# Fitting a minibinder to a DUF4399 domain-containing protein

How can one small protein complement both greasy helices and charged strands and loops? The site on this target, a DUF4399 domain-containing protein from Bacillaceae, presents both kinds of surface to a 70-residue minibinder.

Target: MTYKIVSFFIIFGTAGLMLYGHTANSHFISHLTENHSHRAVEAEEPVPELIIRLEETEGGYLLHEETEHFRFTRDEAVTPGGHGHLYVNGEREARVYAFPYALGELDPGTEITLVLADHEHRILTTGGYDISSNATIK

Starting binder: VSDDDYYSFPLRDKNGRVMGVMEFPASDPFARLFGRFLEYLNRRYGDDPRVLRLLIRLHRAFNRLRDRLN

Folding the sequences together gives this model.
């Protein structure tokens, strides 16, 4: 009984999550997120700074970050703080709260972009420009 | 107030080096079980780089799904 139940959860759960995400995202979630995906807020001084760096490992590429005047955290009491919006070749990948972040195997020429966001998912800007950092897979 | 946060573990290679932080919402029993299974696979089979790359692919797919649903 236990073996069959555990196997069923692993296989069914993985397949279900992938299938559910595909159908829901293609019709409704994409529409809703498009309406709210570019909310922005001008950062207060001292202006946050972000630099990203790629490291190649046996597991593929590893994303490292360094920030000033900003903390990656889920704790809403920490300000300025929040998360990064991760983009791979211009496509939204994830909200990232912890580093290093595993990117895995990536083709040469792949563009990685990380954009700072606050706890309300608003993009932090300075002088009207996103506070972001880019790196390219060699 | 529901304050249980995330089930997380550092993915480690054969030398114990951290290859990324894996995070799963602790309030979702399927996500928690999935995270525990990936952690088990890392402990048991993490010496093989092919396994590490698979675990990373699974975690990225999970994150993409969660991002789209939230």
């Amino acid at each position: 009984m236990t073996y069959k139940i555990v196997s069923f959860f692993i296989i069914f759960g993985t397949a279900g999550l992938m299938l559910y995400g595909h159908t829901a995202n293609s019709h409704f979630i994409s529409h809703l997120t498009e309406n709210h995906s570019h909310r922005a807020v001008e950062a207060e001084e001292p202006v946050p700074e972000l630099i990203i760096r790629l490291e190649e490992t046996e597991g593929g590429y590893l994303l490292h970050e360094e920030t000033e005047h900003f903390r990656f955290t889920r704790d809403e009491a920490v300000t300025p703080g929040g998360h990064g919006h991760l983009y791979v070749n211009g496509e939204r990948e994830a909200r990232v709260y912890a580093f290093p972040y595993a990117l895995g195997e990536l083709d040469p020429g792949t563009e990685i972009t990380l954009v700072l966001a606050d706890h309300e998912h608003r993009i932090l800007t300075t002088g009207g420009y996103d506070i972001s950092s880019n790196a390219t897979i060699k | 107030v529901s304050d249980d946060d995330y089930y997380s573990f550092p993915l480690r290679d054969k030398n114990g080096r951290v290859m990324g932080v894996m995070e799963f919402p602790a309030s979702d029993p399927f996500a928690r079980l999935f995270g525990r299974f990936l952690e088990y696979l890392n402990r048991r089979y993490g010496d093989d780089p092919r396994v590490l790359r698979l675990l990373i692919r699974l975690h990225r797919a999970f994150n993409r799904l969660r991002d789209r649903l939230n």

Every structure and outcome here is computed, not measured in an experiment. Each trial mutates the incumbent, the best binder so far, and is compared with it. Residues belong to the binder unless assigned to the target.

## Val21 to Pro and Arg66 to Glu

Does this variant gain or lose affinity? It is predicted to gain, and becomes the incumbent.

In the second strand, Pro21 still rests against target Ala98, but the backbone hydrogen bond to target Pro100 disappears, as proline has no amide hydrogen. Position 66 makes no lasting contact either way. The binder shifts, bringing Met19 against target Gly59 and Leu62, which may outweigh the lost bond.

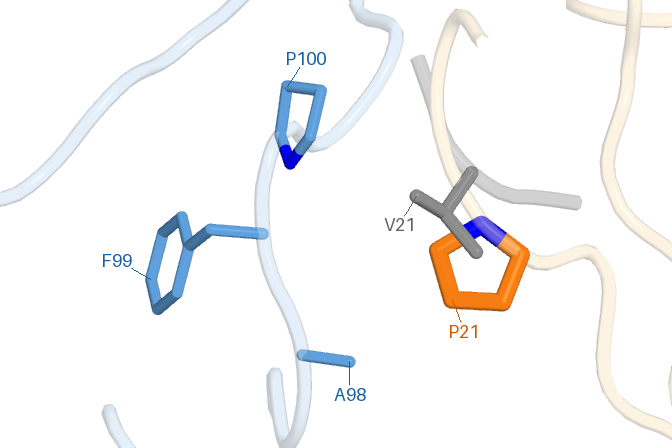
Val21 to Pro, with the old side chain gray, the new one orange, and target Ala98, Phe99 and Pro100 blue. These views use one predicted model apiece and draw its polar contacts as dashes; only those that persist from model to model count as bonds in the text.

## Asp28 to Gln and Ala61 to Leu

What would you expect from these mutations? Expect roughly unchanged binding, so the incumbent stays.

Loop residue Gln28 gains a contact with target Tyr20, and Phe30 meets target Gly16, but these additions apparently count for little. Position 61, in the second helix, remains outside the interface.

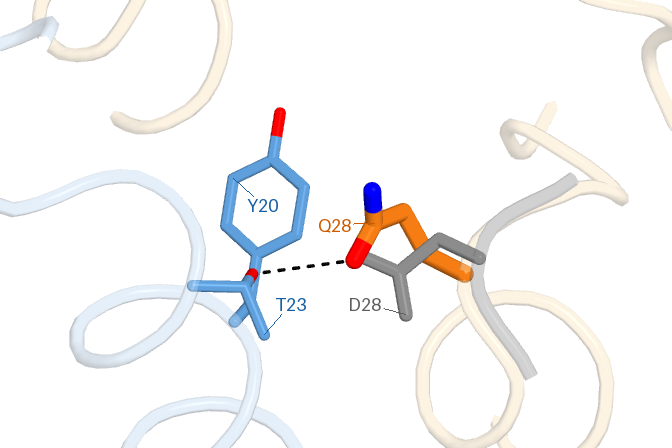
Asp28 to Gln beside target Tyr20 and Thr23.

## Leu33 to Ile and Leu52 to Val

Does this variant hold on as well as before? Yes, about as well in the prediction, and the incumbent stays.

Position 33, in the first helix, engages nothing steadily before or after. The binder shifts, the shorter Val52 leaves target Gly59, and Leu69 leaves target Phe28, suggesting that neither contact is essential here.

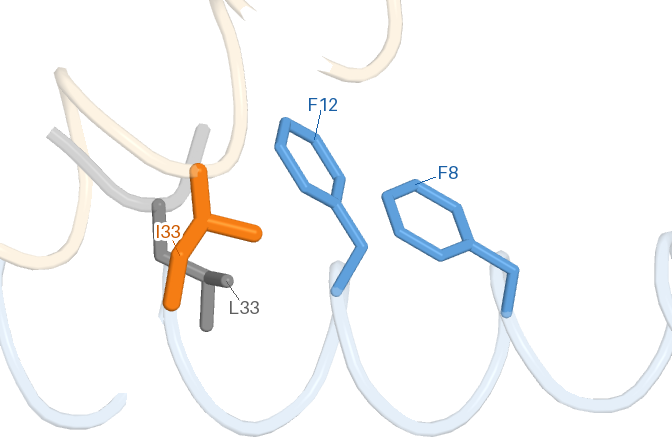
Leu33 to Ile near target Phe8 and Phe12.

## Arg17 to Lys and Met19 to Leu

If only improvements count, does this pair qualify? It does: predicted binding rises, and both mutations are carried forward.

Lys17 preserves the loop's salt bridge to target Glu55. As the binder resettles, Leu19 lies against target Thr57 and Leu62, where methionine met Gly59 and Leu62. Branched leucine may fit this strand surface better, though its effect cannot be separated from that of Lys17.

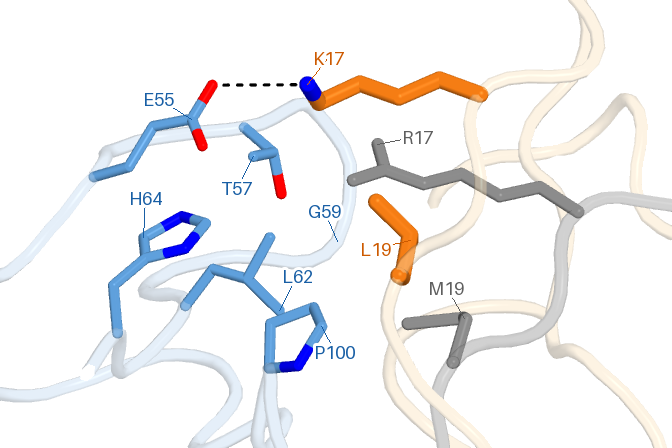
Met19 to Leu and Arg17 to Lys with target Glu55, Thr57, Gly59 and Leu62.

## Asp3 to Lys and Gly20 to Val

Does this pair raise, lower or preserve binding? It lowers predicted binding sharply.

Asp3 has no lasting contact in the incumbent, while Gly20, in the second strand, grazes target Pro100. Valine might crowd that spot, but the variant cannot be placed reliably, so its contacts offer no explanation.

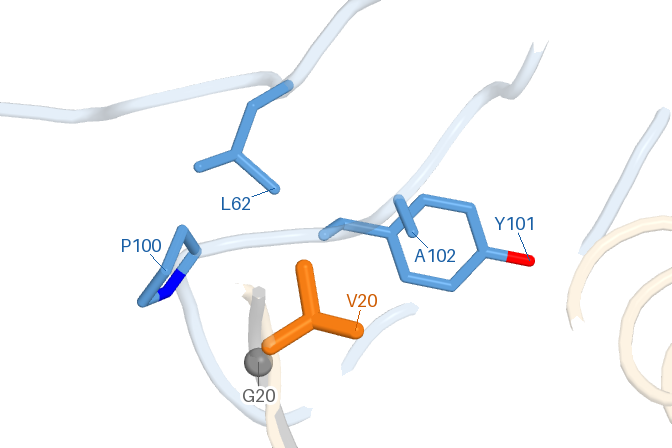
Gly20 to Val, overlaid on the incumbent's pose, with target Leu62, Pro100, Tyr101 and Ala102.

## Lys17 to His and Phe34 to Trp

Is affinity gained or lost here? A large loss is predicted.

Histidine, shorter and mostly neutral, only brushes target Glu55 where lysine forms a salt bridge. In the first helix, Trp34 trades target Phe12 for target Phe9, Ile10 and Gly13. The missing charge, the larger ring or both could be responsible.

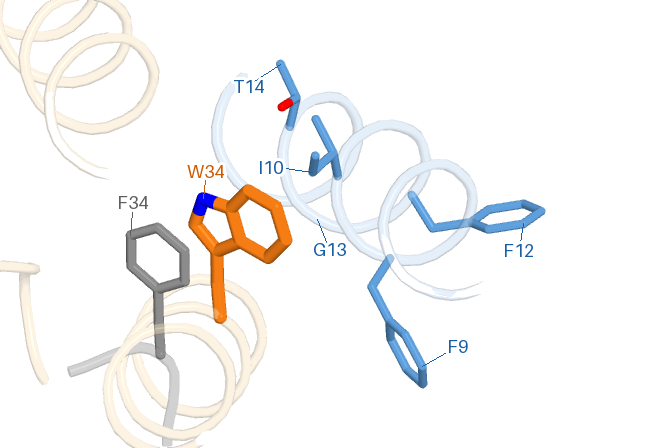
Phe34 to Trp among target Phe9, Ile10, Phe12 and Gly13.

## Lys17 to Pro and Arg64 to Asn

What should happen with these substitutions? Expect much weaker binding.

Pro17 gives up the salt bridge to target Glu55, and nearby Lys14 loses its own to target Glu58. Asn64 replaces a salt bridge to target Glu93 with a hydrogen bond to that residue's backbone. Leaving these acids without partners is probably costly, and proline may also distort the loop.

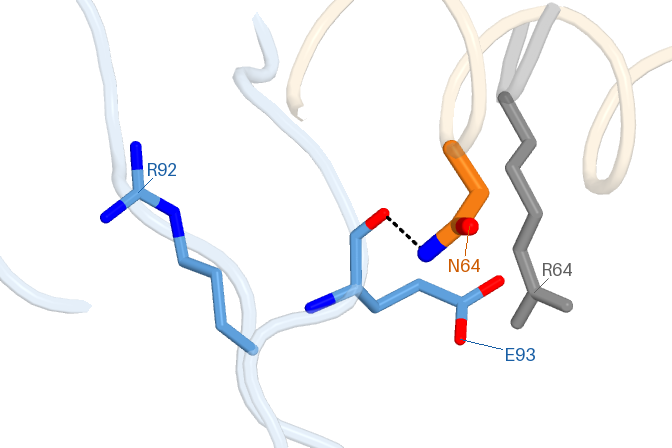
Arg64 to Asn beside target Arg92 and Glu93.

## Lys17 to Ser and Leu19 to Ser

Does the binder keep its grip with two serines? No, it is predicted to hold on less well.

Ser17 loses target Glu55, and Ser19 merely skims target Leu62, Pro100 and Ala102. The binder shifts and Gly20 gains a backbone hydrogen bond to target Pro100, apparently too little to replace the charge pair and leucine's packing.

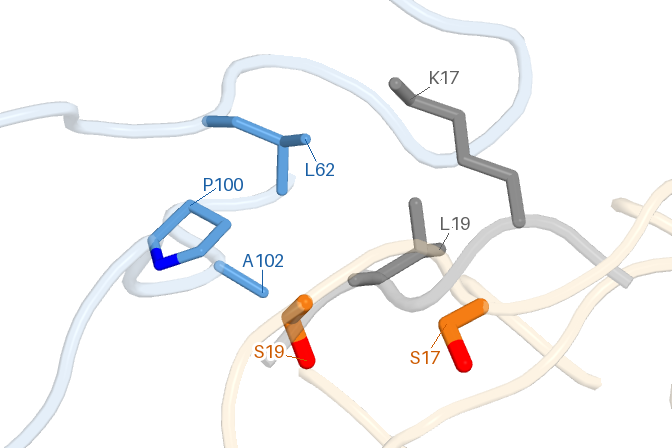
Leu19 to Ser and Lys17 to Ser near target Leu62, Pro100 and Ala102, with the old binder overlaid on the new pose.

## Tyr40 to Arg and Leu65 to Ile

Does this pair count as an improvement? It does not: computed binding is essentially flat.

In the second helix, Ile65 reaches target Leu17 and Tyr20, where leucine has no steady partner. Position 40 stays out of contact. Exchanging similar hydrophobic side chains seems to offer little here.

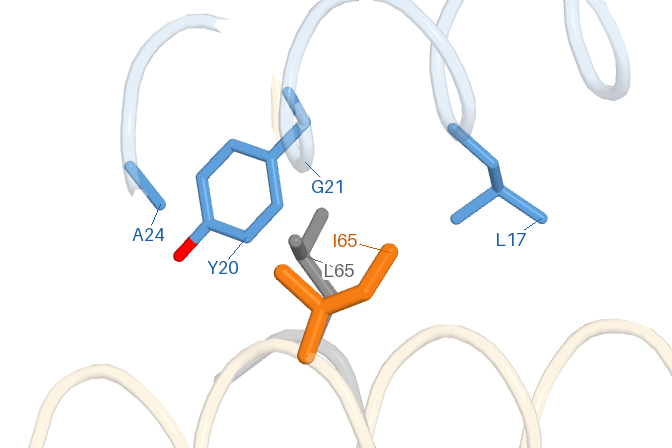
Leu65 to Ile near target Leu17, Tyr20, Gly21 and Ala24, with the old binder overlaid on the new pose.

## Pro10 to Leu, Leu33 to Arg, Arg36 to Glu and Phe37 to Leu

Taken together, do these raise, lower or preserve binding? They raise predicted binding, and all four enter the incumbent.

Positions 10, 33 and 36 have no lasting target contact before or after. In the first helix, Phe37 leans on target Phe8, whereas Leu37 just grazes target Phe9. Elsewhere, Tyr45 and Val51 gain contact with target Val6, and Asp28 hydrogen-bonds to target Tyr20. The helices may seat better, but no single mutation can take the credit.

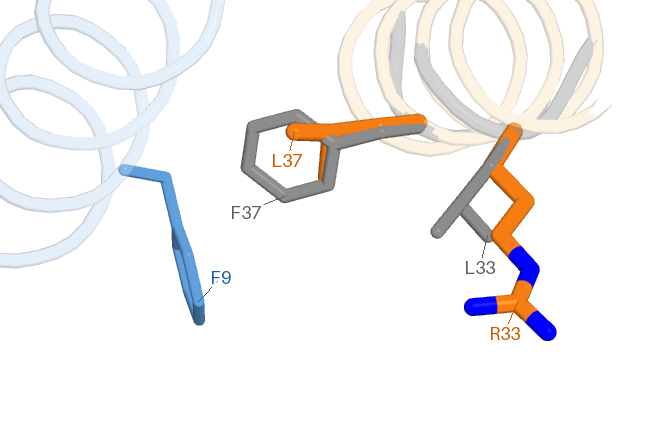
Phe37 to Leu and Leu33 to Arg with target Phe9, the old binder overlaid on the new pose.

## Tyr45 to Glu and Asn63 to Asp

Does adding these acids gain or lose affinity? The prediction is a steep loss.

In the incumbent, Tyr45 covers target Thr2 and Val6, and Asn63 hydrogen-bonds to target Tyr101. A carboxylate could disrupt either interaction, but this remains inference because no dependable bound arrangement emerges.

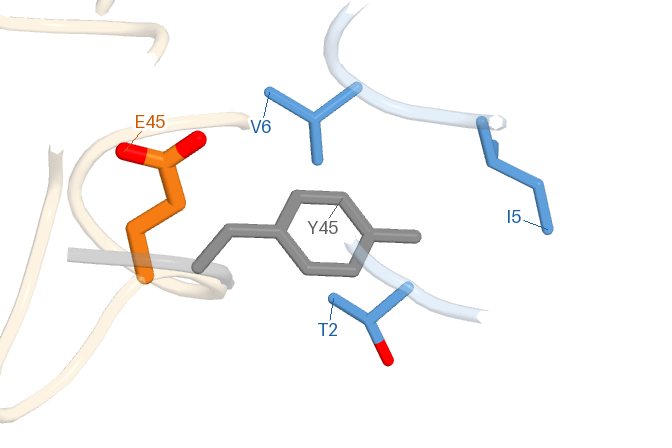
Tyr45 to Glu, overlaid on the incumbent's pose, with target Thr2, Ile5 and Val6.

## Leu19 to Thr and Asp28 to Arg

What would you expect of this variant? Expect weaker binding.

Arg28 keeps the hydrogen bond to target Tyr20. Thr19, however, only brushes target Thr57 and Leu62, against which leucine sits firmly. The smaller, more polar side chain at 19 is the likelier cause.

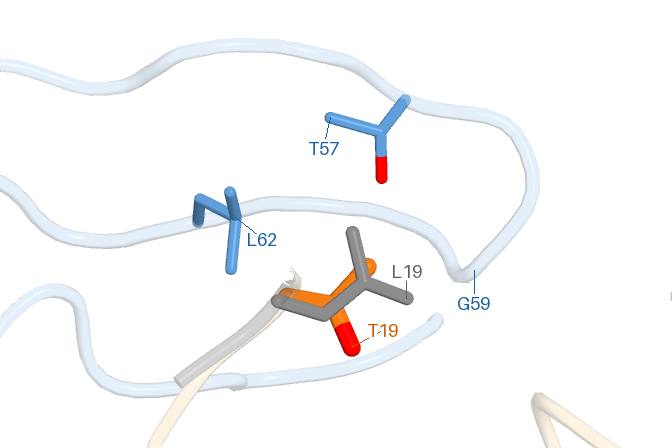
Leu19 to Thr beside target Thr57, Gly59 and Leu62.

## Arg53 to Tyr, Arg60 to Ile, Asn63 to Tyr and Arg68 to Gln

Does the binder hold on as well with its second helix changed this way? No, its predicted hold is far weaker.

The incumbent's Arg53 and Arg60 form salt bridges to target Glu105 and Glu93, and hydrogen-bond to the target backbone at Glu58 and Leu103. Asn63 bonds to target Tyr101, while Arg68 has no steady partner. The variant has no reliable placement, but removing two charge pairs plausibly contributes.

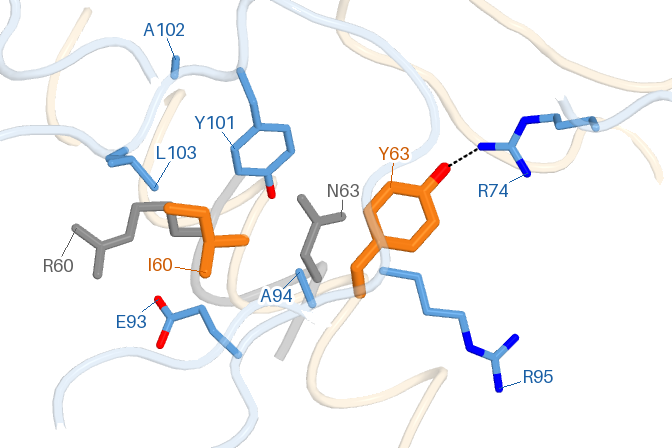
Arg60 to Ile and Asn63 to Tyr with target Glu93, Tyr101 and Leu103.

## Leu19 to Glu and Glu66 to Tyr

Would this variant qualify as an advance? It would not: predicted binding falls a long way.

Glu19 touches and hydrogen-bonds to target Thr57 but abandons target Leu62, and Ile56 loses target Leu103. Position 66 still has no lasting contact. A negative charge probably suits this partly nonpolar patch, flanked by target acids, poorly.

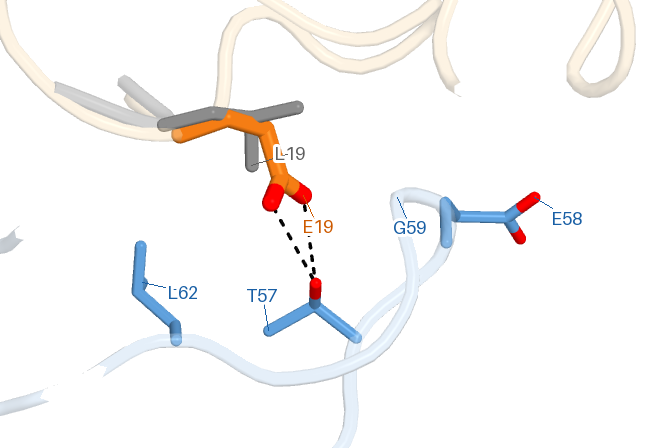
Leu19 to Glu beside target Thr57, Glu58, Gly59 and Leu62.

## Val18 to Met and Phe62 to Val

Consider this pair: is binding raised, lowered or preserved? It is roughly preserved in the prediction, and the incumbent stays.

Either residue at loop position 18 only skims target Leu62 and Pro100. Val62 loosens the contact with target Leu17, while Leu41 gains target Val6 and Ile10, perhaps compensating.

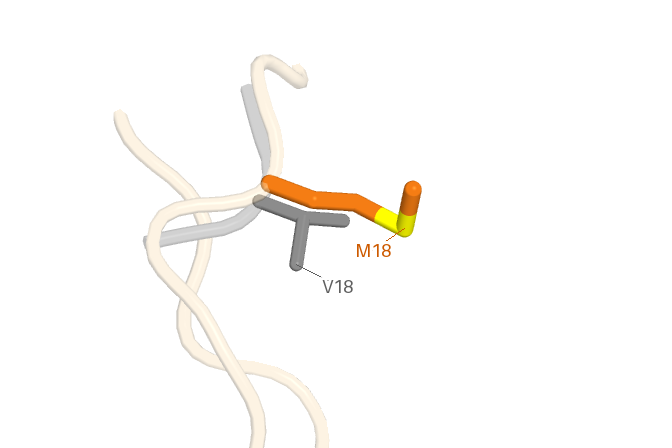
Val18 to Met, with no target residue close enough to draw.

## Ser27 to Ala and Tyr45 to Glu

Does affinity rise or fall with these mutations? It is predicted to fall.

Loop position 27 remains out of contact. Glu45 loses the ring's contacts with target Thr2 and Val6, and Val51 also leaves target Val6. Both variants carrying Glu45 fare worse, suggesting that this end of the target helix prefers an aromatic ring to a charge.

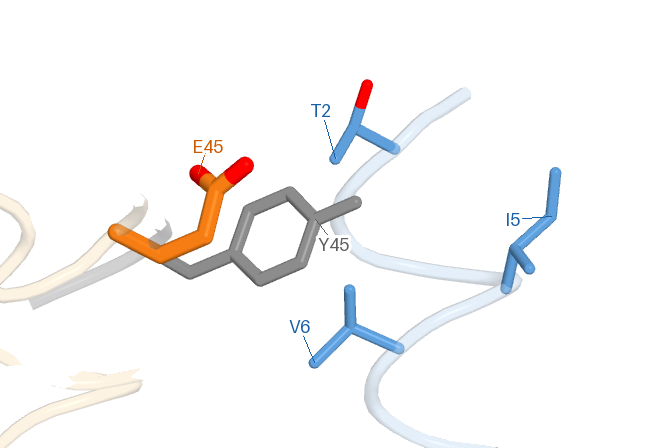
Tyr45 to Glu near target Thr2, Ile5 and Val6.

## Asp3 to Glu and Phe30 to Lys

What would you expect from this combination? Expect about the same binding, so the incumbent stays.

Glu3 loses a faint touch on target Arg74. In the first helix, Lys30 gives up phenylalanine's packing against target Gly16, Leu17 and Tyr20. The contacts do not explain why this costs so little.

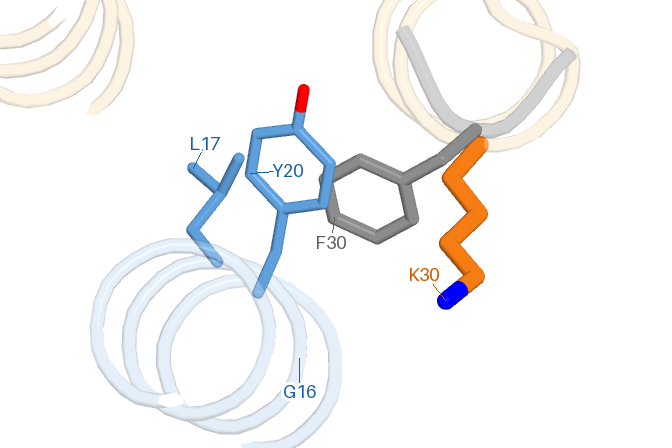
Phe30 to Lys near target Gly16, Leu17 and Tyr20.

## What does this target want from a binder?

The best design carries Pro10 to Leu, Arg17 to Lys, Met19 to Leu, Val21 to Pro, Leu33 to Arg, Arg36 to Glu, Phe37 to Leu and Arg66 to Glu. It is predicted to bind far better than the starting binder.

Its sequence: VSDDDYYSFLLRDKNGKVLGPMEFPASDPFARRFGELLEYLNRRYGDDPRVLRLLIRLHRAFNRLEDRLN

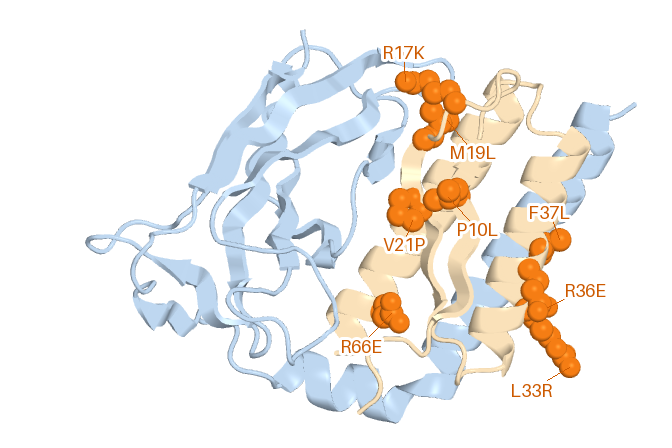
The final complex, with the target pale blue, the binder pale orange and the mutated side chains as orange spheres.

Along the target's strands and loops, the predictions favor complementary charges. Lys14, Lys17 and Arg53 pair with target Glu58, Glu55 and Glu105, and Arg60 and Arg64 share target Glu93. Glu23 meets target Arg74, and Asp67 meets target Arg92 and Arg95, though no trial tests those two acids or Lys14. The predictions also favor a substantial hydrophobic side chain at 19 against target Leu62, and retaining Asn63 beside target Tyr101.

Along the target's helical surface, they favor nonpolar packing, most clearly Tyr45 against target Thr2 and Val6. Positions 30, 62 and 65 appear more forgiving.

They disfavor removing the positive charge at 17, placing small polar or acidic residues at 19, introducing glutamate at 45, stripping the second helix of its salt bridges, and possibly enlarging Gly20. Because every trial combines mutations, the recurring patterns at 17, 19 and 45 are the best supported.